Side-chain changes in a minibinder against a Brevundimonas phage tail protein

The binder covers a patch of this Brevundimonas phage tail protein made mostly of β-strands, where hydrophobic side chains lie among acidic and polar ones. All structures and outcomes below are computed, and none comes from an experiment.

Target, possibly one domain of the protein: MSFWKPDSLKEALTKALDPAHHIADNPDRLQIEVIEGSVHALATPGLGFRYQYEIAVGVLDYTGTLDEIMIPLLIWLQRWEKSQLLDHSKAARGVKFERQLLDAEAANIMFALQLTEAVSFEQREDGGFNAVHRKDPPMADTGRASLLHRIYANDELVAECGVHPVTG

Starting binder, 64 residues: SALKILRALKKIAEENGISLREVFVAFVKALREMRAAGEDVEEVEAPFFSEKTGKRYSFRLRRR

Predicted starting complex, target first:
């Protein structure tokens, strides 16, 4: 099973941590793996489906601060899991973590994340469908949103609206 | 849950006097091998060497 988000997160955390904590030279210090997952139909079943899955993350033999991990993690979540963060029933749960002290200078930081990954169907030339794992575009956190909302019914555009920038 | 698995790996590392990093790497390898082998495989082993103890170990992962 090939989800793209675990690798994307590993790249982001490696980039953020490597200048001080040498992750690129010691890649086994950052472990990310899918533990379990489920499949959920979308509200319009003919358009695709959604995986929901849990990953285990370990930042191991780590000598830095928790903030050095959590800041790039939260930036990554804002970019790639923003819909989950906007879901009030899930936002209150936060990111659960566990710390194991190794000595005065080092610890293992371990946490779990719930991730989602949408799959859409694209029609083939032979009349079948390809399952395509969707990558959401990066969402700029500039405090401005210029996205044009298009609302479709039966593949027909029925409304078009813009949004005014709001705070954040 | 992932936290239950992480706590189990921590316990394994503590009980054997080996690093959690070594155990976690072996766990990930075993899990990927089990997924590649398919549902008929009930158990996999991932051998590893512990730099902390200087000994060889085998991480066993068994299907429920």
């Amino acid at each position: 099973m090939s989800f793209w988000k675990p690798d994307s997160l590993k790249e982001a955390l490696t980039k953020a941590l490597d200048p001080a904590h040498h992750i690129a030279d010691n890649p086994d210090r950052l472990q990310i793996e899918v533990i379990e997952g489920s499949v959920h139909a979308l509200a319009t079943p003919g358009l695709g489906f959604r995986y929901q899955y849990e990953i285990a993350v370990g930042v191991l033999d780590y000598t830095g601060t928790l903030d050095e991990i959590m800041i790039p993690l939260l930036i990554w979540l804002q970019r790639w899991e923003k819909s989950q963060l906007l879901d009030h029933s899930k936002a209150a749960r936060g990111v659960k973590f566990e710390r194991q002290l190794l000595d005065a200078e080092a610890a293992n930081i371990m946490f779990a994340l719930q991730l989602t990954e949408a799959v859409s169907f694209e029609q083939r030339e032979d009349g079948g469908f390809n399952a395509v794992h969707r990558k959401d575009p990066p969402m700029a956190d500039t405090g401005r949103a210029s996205l044009l909302h298009r609302i479709y019914a039966n593949d027909e555009l029925v409304a078009e609206c813009g949004v005014h920038p709001v705070t954040g | 849950s992932a936290l239950k698995i992480l706590r189990a790996l921590k316990k394994i590392a503590e009980e054997n006097g080996i690093s959690l990093r070594e155990v976690f790497v072996a766990f990930v390898k075993a899990l990927r091998e089990m997924r590649a082998a398919g549902e008929d495989v009930e158990e996999v082993e991932a051998p590893f060497f512990s730099e902390k103890t200087g000994k060889r170990y085998s991480f066993r992962l068994r299907r429920r």

The binder's first helix lies over target A56, M110 and F111 and reaches E54 and E98. Its second runs from target L60 and D61 to the strand bearing E33, V34 and I35. Mutations are always in the binder, and each trial is compared with the reference, the best design so far.

Trial 1 makes L6F in the first helix, and the modelled interface improves. Leucine rests on target A56, M110 and F111, whereas phenylalanine meets E98, N108 and M110 in a shifted pose. Binder F24 also reaches target M110, while binder L20 leaves it. The larger ring probably covers this partly hydrophobic surface better. F6 is carried forward.

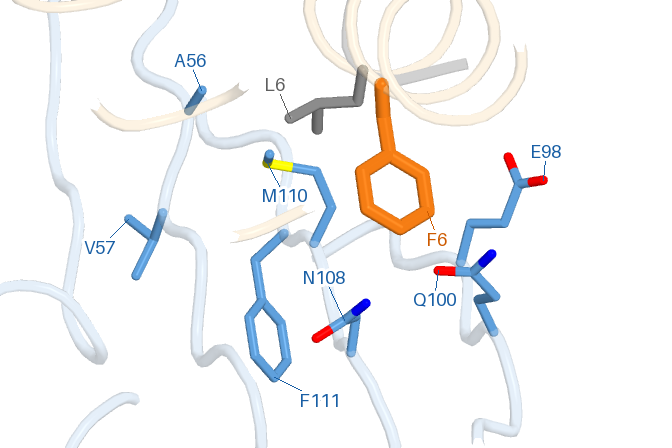
L6F near target A56, E98, N108 and M110, with the old side chain gray, the new one orange and target residues blue. The close-ups each come from a single predicted structure, whose polar contacts are dashed; the text follows the consensus of the predictions, so the two can differ.

Trial 2 combines S1F, L3F, V28L and R32L and is far inferior by the score. No reliable pose is found. Binder L3 had lain against target F97, M110 and A112, and binder R32 had formed a salt bridge with target E33, which leucine cannot do. Added bulk or the lost charge could be responsible. The reference stands.

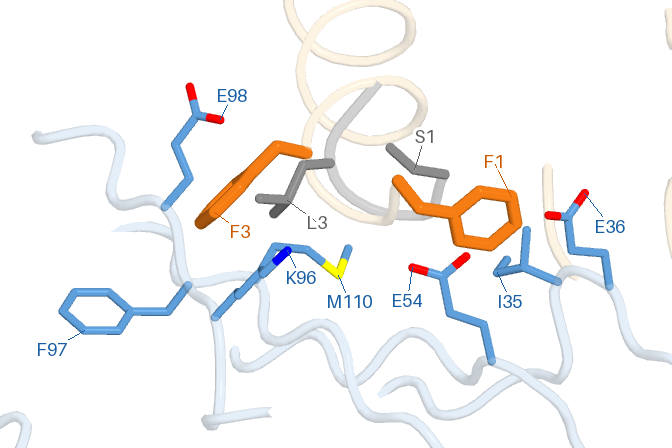
L3F and S1F, laid onto the earlier pose, near target I35, E54, F97 and M110.

Trial 3, with L3H, K10I and F27Y, is predicted to strengthen binding. Histidine keeps leucine's contact with target F97 and adds hydrogen bonds to the K96 backbone and to E98, so it plausibly suits this polar edge. Isoleucine gives up lysine's salt bridge to target E98 but touches Q100 and M110, and tyrosine only grazes I35. Binder F6 now also reaches target A56 and F111. All three mutations are kept, their separate effects unknown.

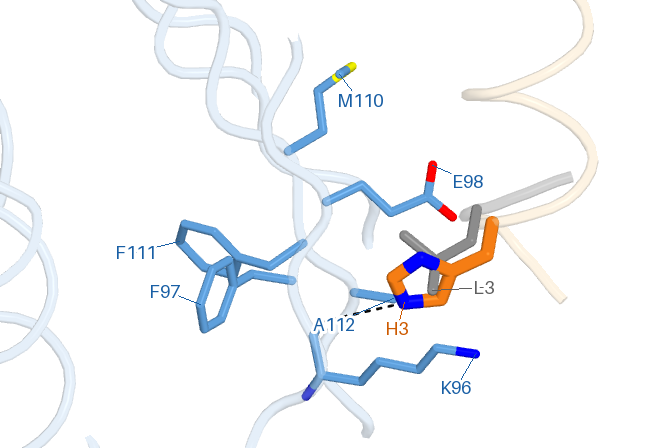
L3H beside target K96, F97 and E98.

In trial 4, A2V and F6L make the modelled interface deteriorate sharply, and both are dropped. The model cannot place the binder with confidence. Binder A2 had hydrogen-bonded through its backbone to target E54, a close approach that branched valine may obstruct. F6L reverses the gain of trial 1, although leucine did allow a pose in the starting design.

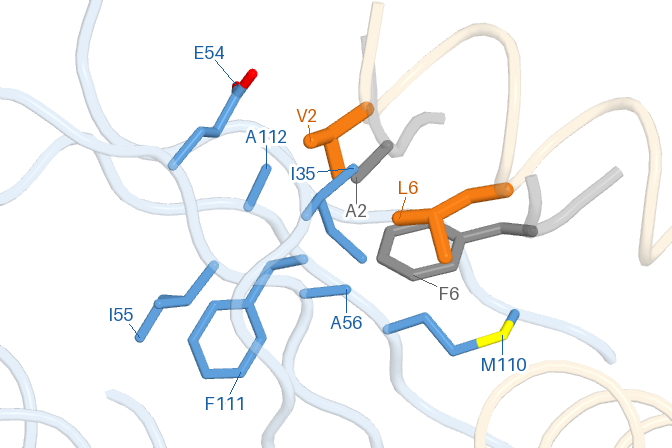
F6L and A2V near target E54, A56, M110 and F111.

The pair in trial 5, E15K and L20M, is superior by the score and enters the reference. Position 15 has no lasting target contact in either form. At the start of the second helix, leucine touches target L60, N108 and M110, but methionine retains only N108. The contacts do not explain the gain.

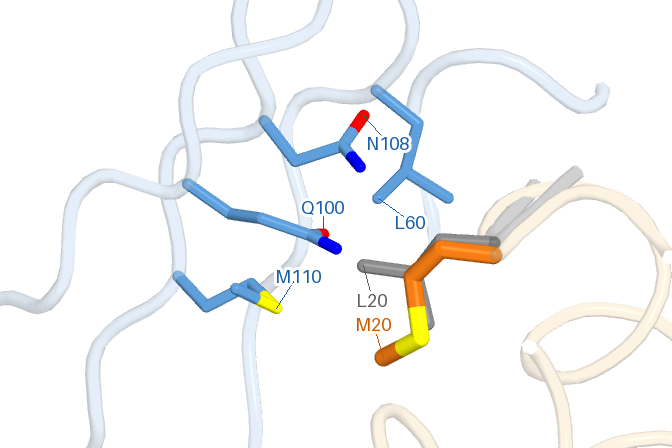
L20M near target L60, N108 and M110.

Trial 6 makes V28N alone, which is expected to hurt considerably. Like valine, asparagine lies against target E33, and it adds a hydrogen bond to Q31, while binder F24 loses target G58. The new bond may not repay the cost of shielding an amide from water, and asparagine is also a poor helix former. Valine stays.

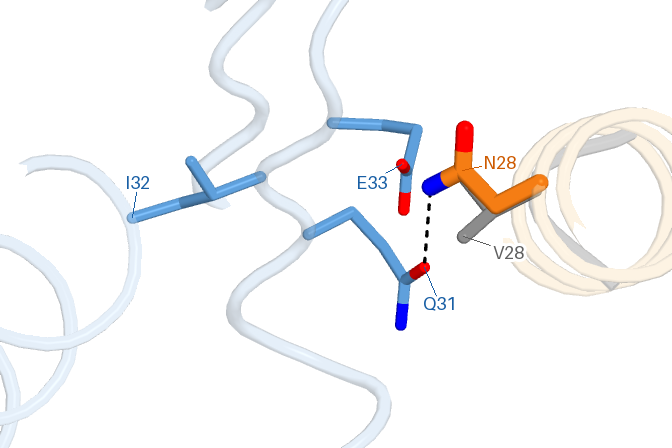
V28N beside target Q31, I32 and E33.

Trial 7 brings I18V, R35K and F59I and is inferior by the score, so none is retained. Positions 18 and 59 stay off the target. Near the end of the second helix, arginine forms a salt bridge with target E33 and hydrogen bonds to the V34 and I35 backbone. Lysine, with fewer donors, drops the I35 bond. Binder A2 also loses target E54 and A56.

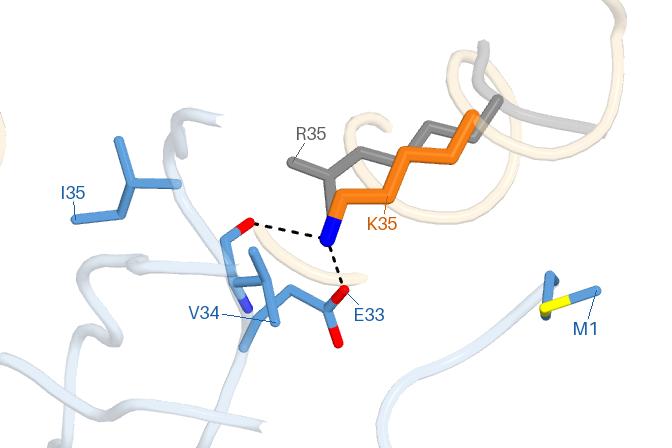
R35K near target E33, V34 and I35.

With A2M, I10F, V25A and R32K, trial 8 is predicted to weaken binding greatly. No dependable pose remains. Larger side chains replace binder A2, close against target E54 and A56, and binder I10, against Q100. Alanine shortens the side chain that touched target D28 and Q31, while lysine preserves the charge facing E33. Crowding at position 2 would fit trial 4 too, but neither trial isolates it. The set is discarded.

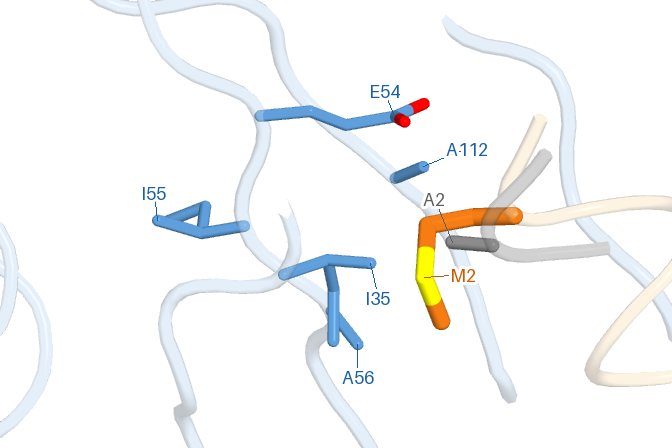
A2M near target I35, E54 and A56.

Trial 9 pairs K4E with R35K and is far inferior by the score, leaving the reference unchanged. The binder's placement becomes uncertain. Its K4 had no persistent target contact, while its R35 had held target E33, V34 and I35. Since lysine at 35 permits a pose in trial 7, the new negative charge near an acidic surface is a reasonable suspect.

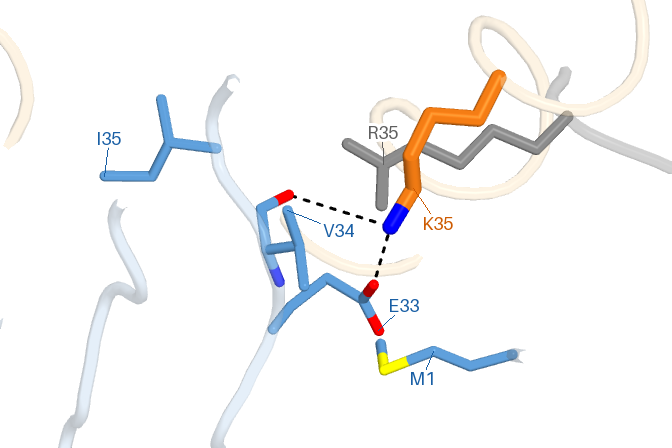
R35K with target E33, V34 and I35 drawn.

Under R35K and V41T in trial 10, the modelled interface deteriorates, and neither is kept. Lysine again holds target E33 and the V34 backbone but lacks arginine's bond to I35. Loop position 41 stays clear of the target. Binder A2 loses target E54 and A56 and binder I5 loses I35, suggesting that the start of the first helix loosens.

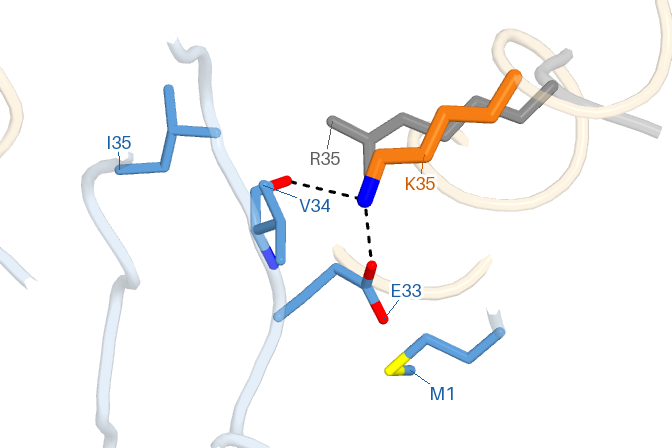
R35K alongside target E33, V34 and I35.

Trial 11, M34K with R35L, is expected to hurt substantially and is set aside. Position 34 makes no regular target contact before or after. Leucine can form neither arginine's salt bridge nor its hydrogen bonds, and merely brushes target E33. Binder R63 gains a bond to the target I35 backbone, but binder H3 loses its bond to the K96 backbone.

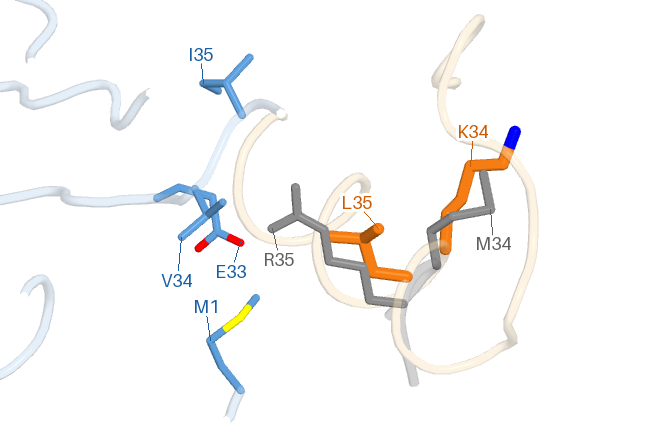
R35L and M34K near target E33, V34 and I35.

Trial 12 joins M34K to R35K and is predicted to strengthen binding, becoming the reference. K34 stays off the target, and K35 keeps arginine's links to target E33 and V34. Binder R63 takes over the bond to the target I35 backbone, and binder R32 gains one to the I32 backbone. Only position 35 differs from trial 11, so lysine is favored over leucine there, probably for its charge and hydrogen bonding. Given the earlier R35K results, the gain seems to depend on M34K, perhaps through its added positive charge.

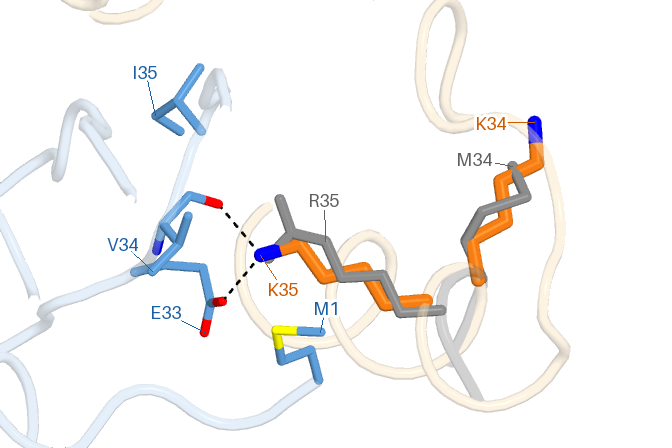
R35K and M34K near target E33, V34 and I35.

In trial 13, H3R, R63H and R64Y make the modelled interface deteriorate markedly, and the reference stands. Arginine at 3 loses histidine's hydrogen bonds and packing around target K96, F97 and E98, only skimming E98. At the binder's tail, both salt bridges to target E36 vanish, along with the I35 backbone bond. Binder A2 also leaves target E54 and A56. Losses at either end of the chain could account for the result.

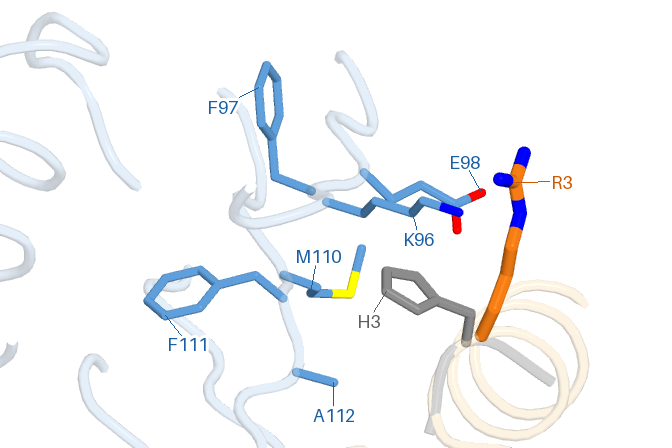
H3R beside target K96, F97 and E98.

Trial 14 introduces I5N, F6N, R21K and V25A and is far inferior by the score. No convincing pose emerges. Asparagines replace the hydrophobic side chains that covered target I35 and the A56, M110 and F111 patch, a likely poor match. The binder's salt bridge to target D61 and its packing on D28 and Q31 may also suffer from R21K and V25A. None is adopted.

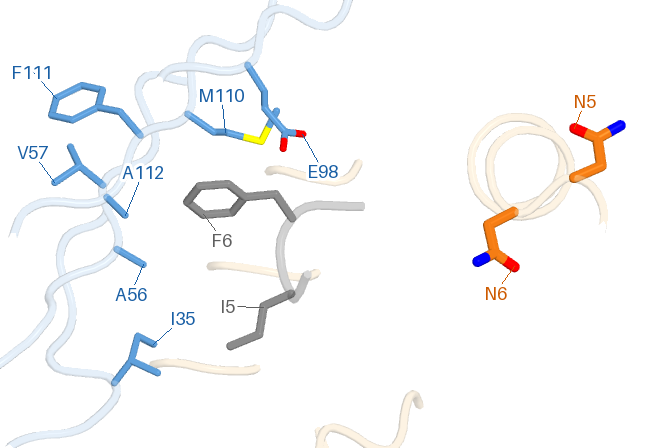
F6N and I5N, laid onto the earlier pose, near target I35, A56, M110 and F111.

Trial 15 makes H3S and R7M, which together are predicted to weaken binding severely and are rejected. The pose is no longer well defined. Serine is probably too short to reproduce histidine's bonds to target K96 and E98. Methionine removes arginine's repulsive approach to target K96, but also its salt bridge to E98, so the pair alters both of the binder's polar links to that glutamate.

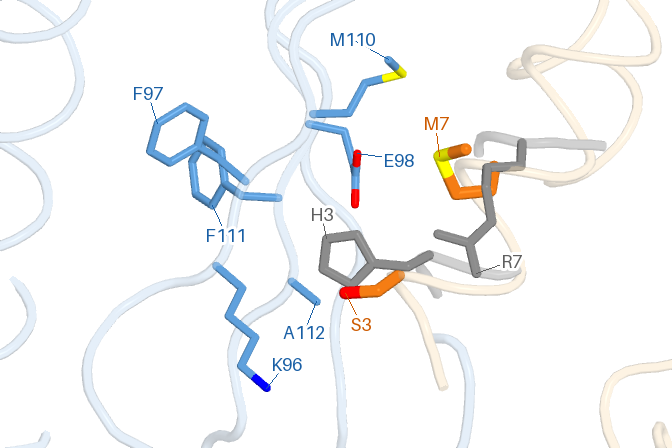
H3S and R7M near target K96, F97 and E98.

Trial 16 combines I10S, E33R, V41T and E42R, and the modelled interface improves. Serine replaces isoleucine's packing on target Q100 with a hydrogen bond. Binder positions 33 and 42 remain off the target, T41 only grazes target I35, and binder R64 loses its salt bridge to E36. Turning two glutamates into arginines may suit the acidic surface at longer range, though no mutation is tested alone. All four are kept.

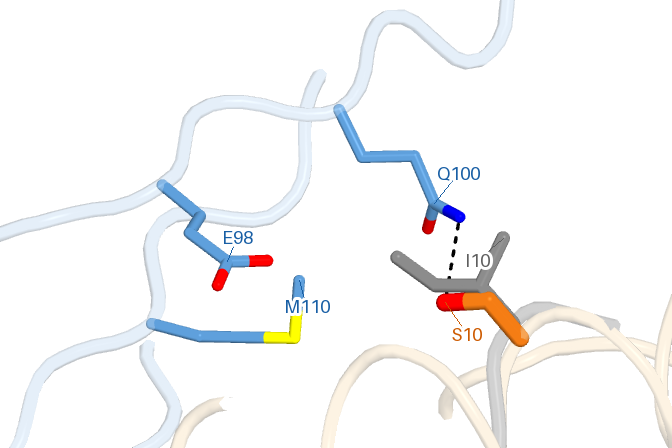
I10S near target E98, Q100 and M110.

This last design is the best overall, far superior to the start by the score and with a confidently predicted interface.

Final binder: SAHKIFRALSKIAEKNGISMREVFVAYVKALRRKKAAGEDTREVEAPFFSEKTGKRYSFRLRRR

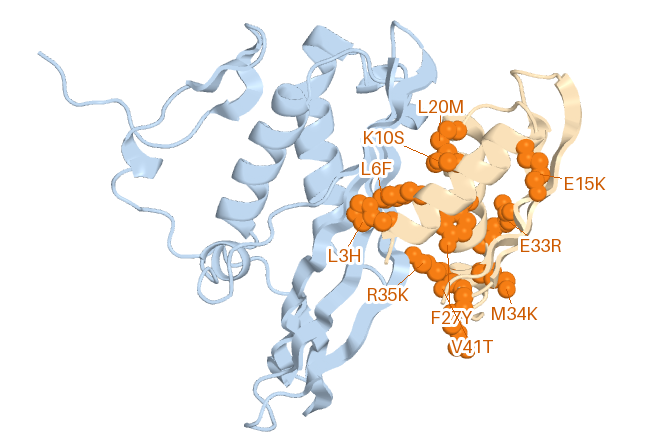
The whole final complex, with the target pale blue, the binder pale orange and side chains that differ from the start as orange spheres.

Along the first helix, the predictions favor phenylalanine at binder position 6 over target A56, M110 and F111, a gain seen with a single mutation. Evidence from combined mutations supports a small residue at 2 beside target E54, a hydrophobic one at 5 on I35, histidine at 3 bonding to K96 and E98, and arginine at 7 pairing with E98. Position 10, facing target Q100, accepts lysine, isoleucine or serine.

Along the second helix, the favored design sets binder F24 on target L60 and M110, and valine at 28 against E33. Positive side chains meet the target's acids: binder R21 at D61, R32 and K35 at E33, and R63 at E36. Lysine at 35 is favored only when accompanied by lysine at 34. Every retained charge change away from the contacts is toward positive, although none is isolated. The predictions argue against asparagine at 28 and leucine at 35 and, less directly, against bulk at 2, polar residues at 5 and 6, replacing H3, and added negative charge.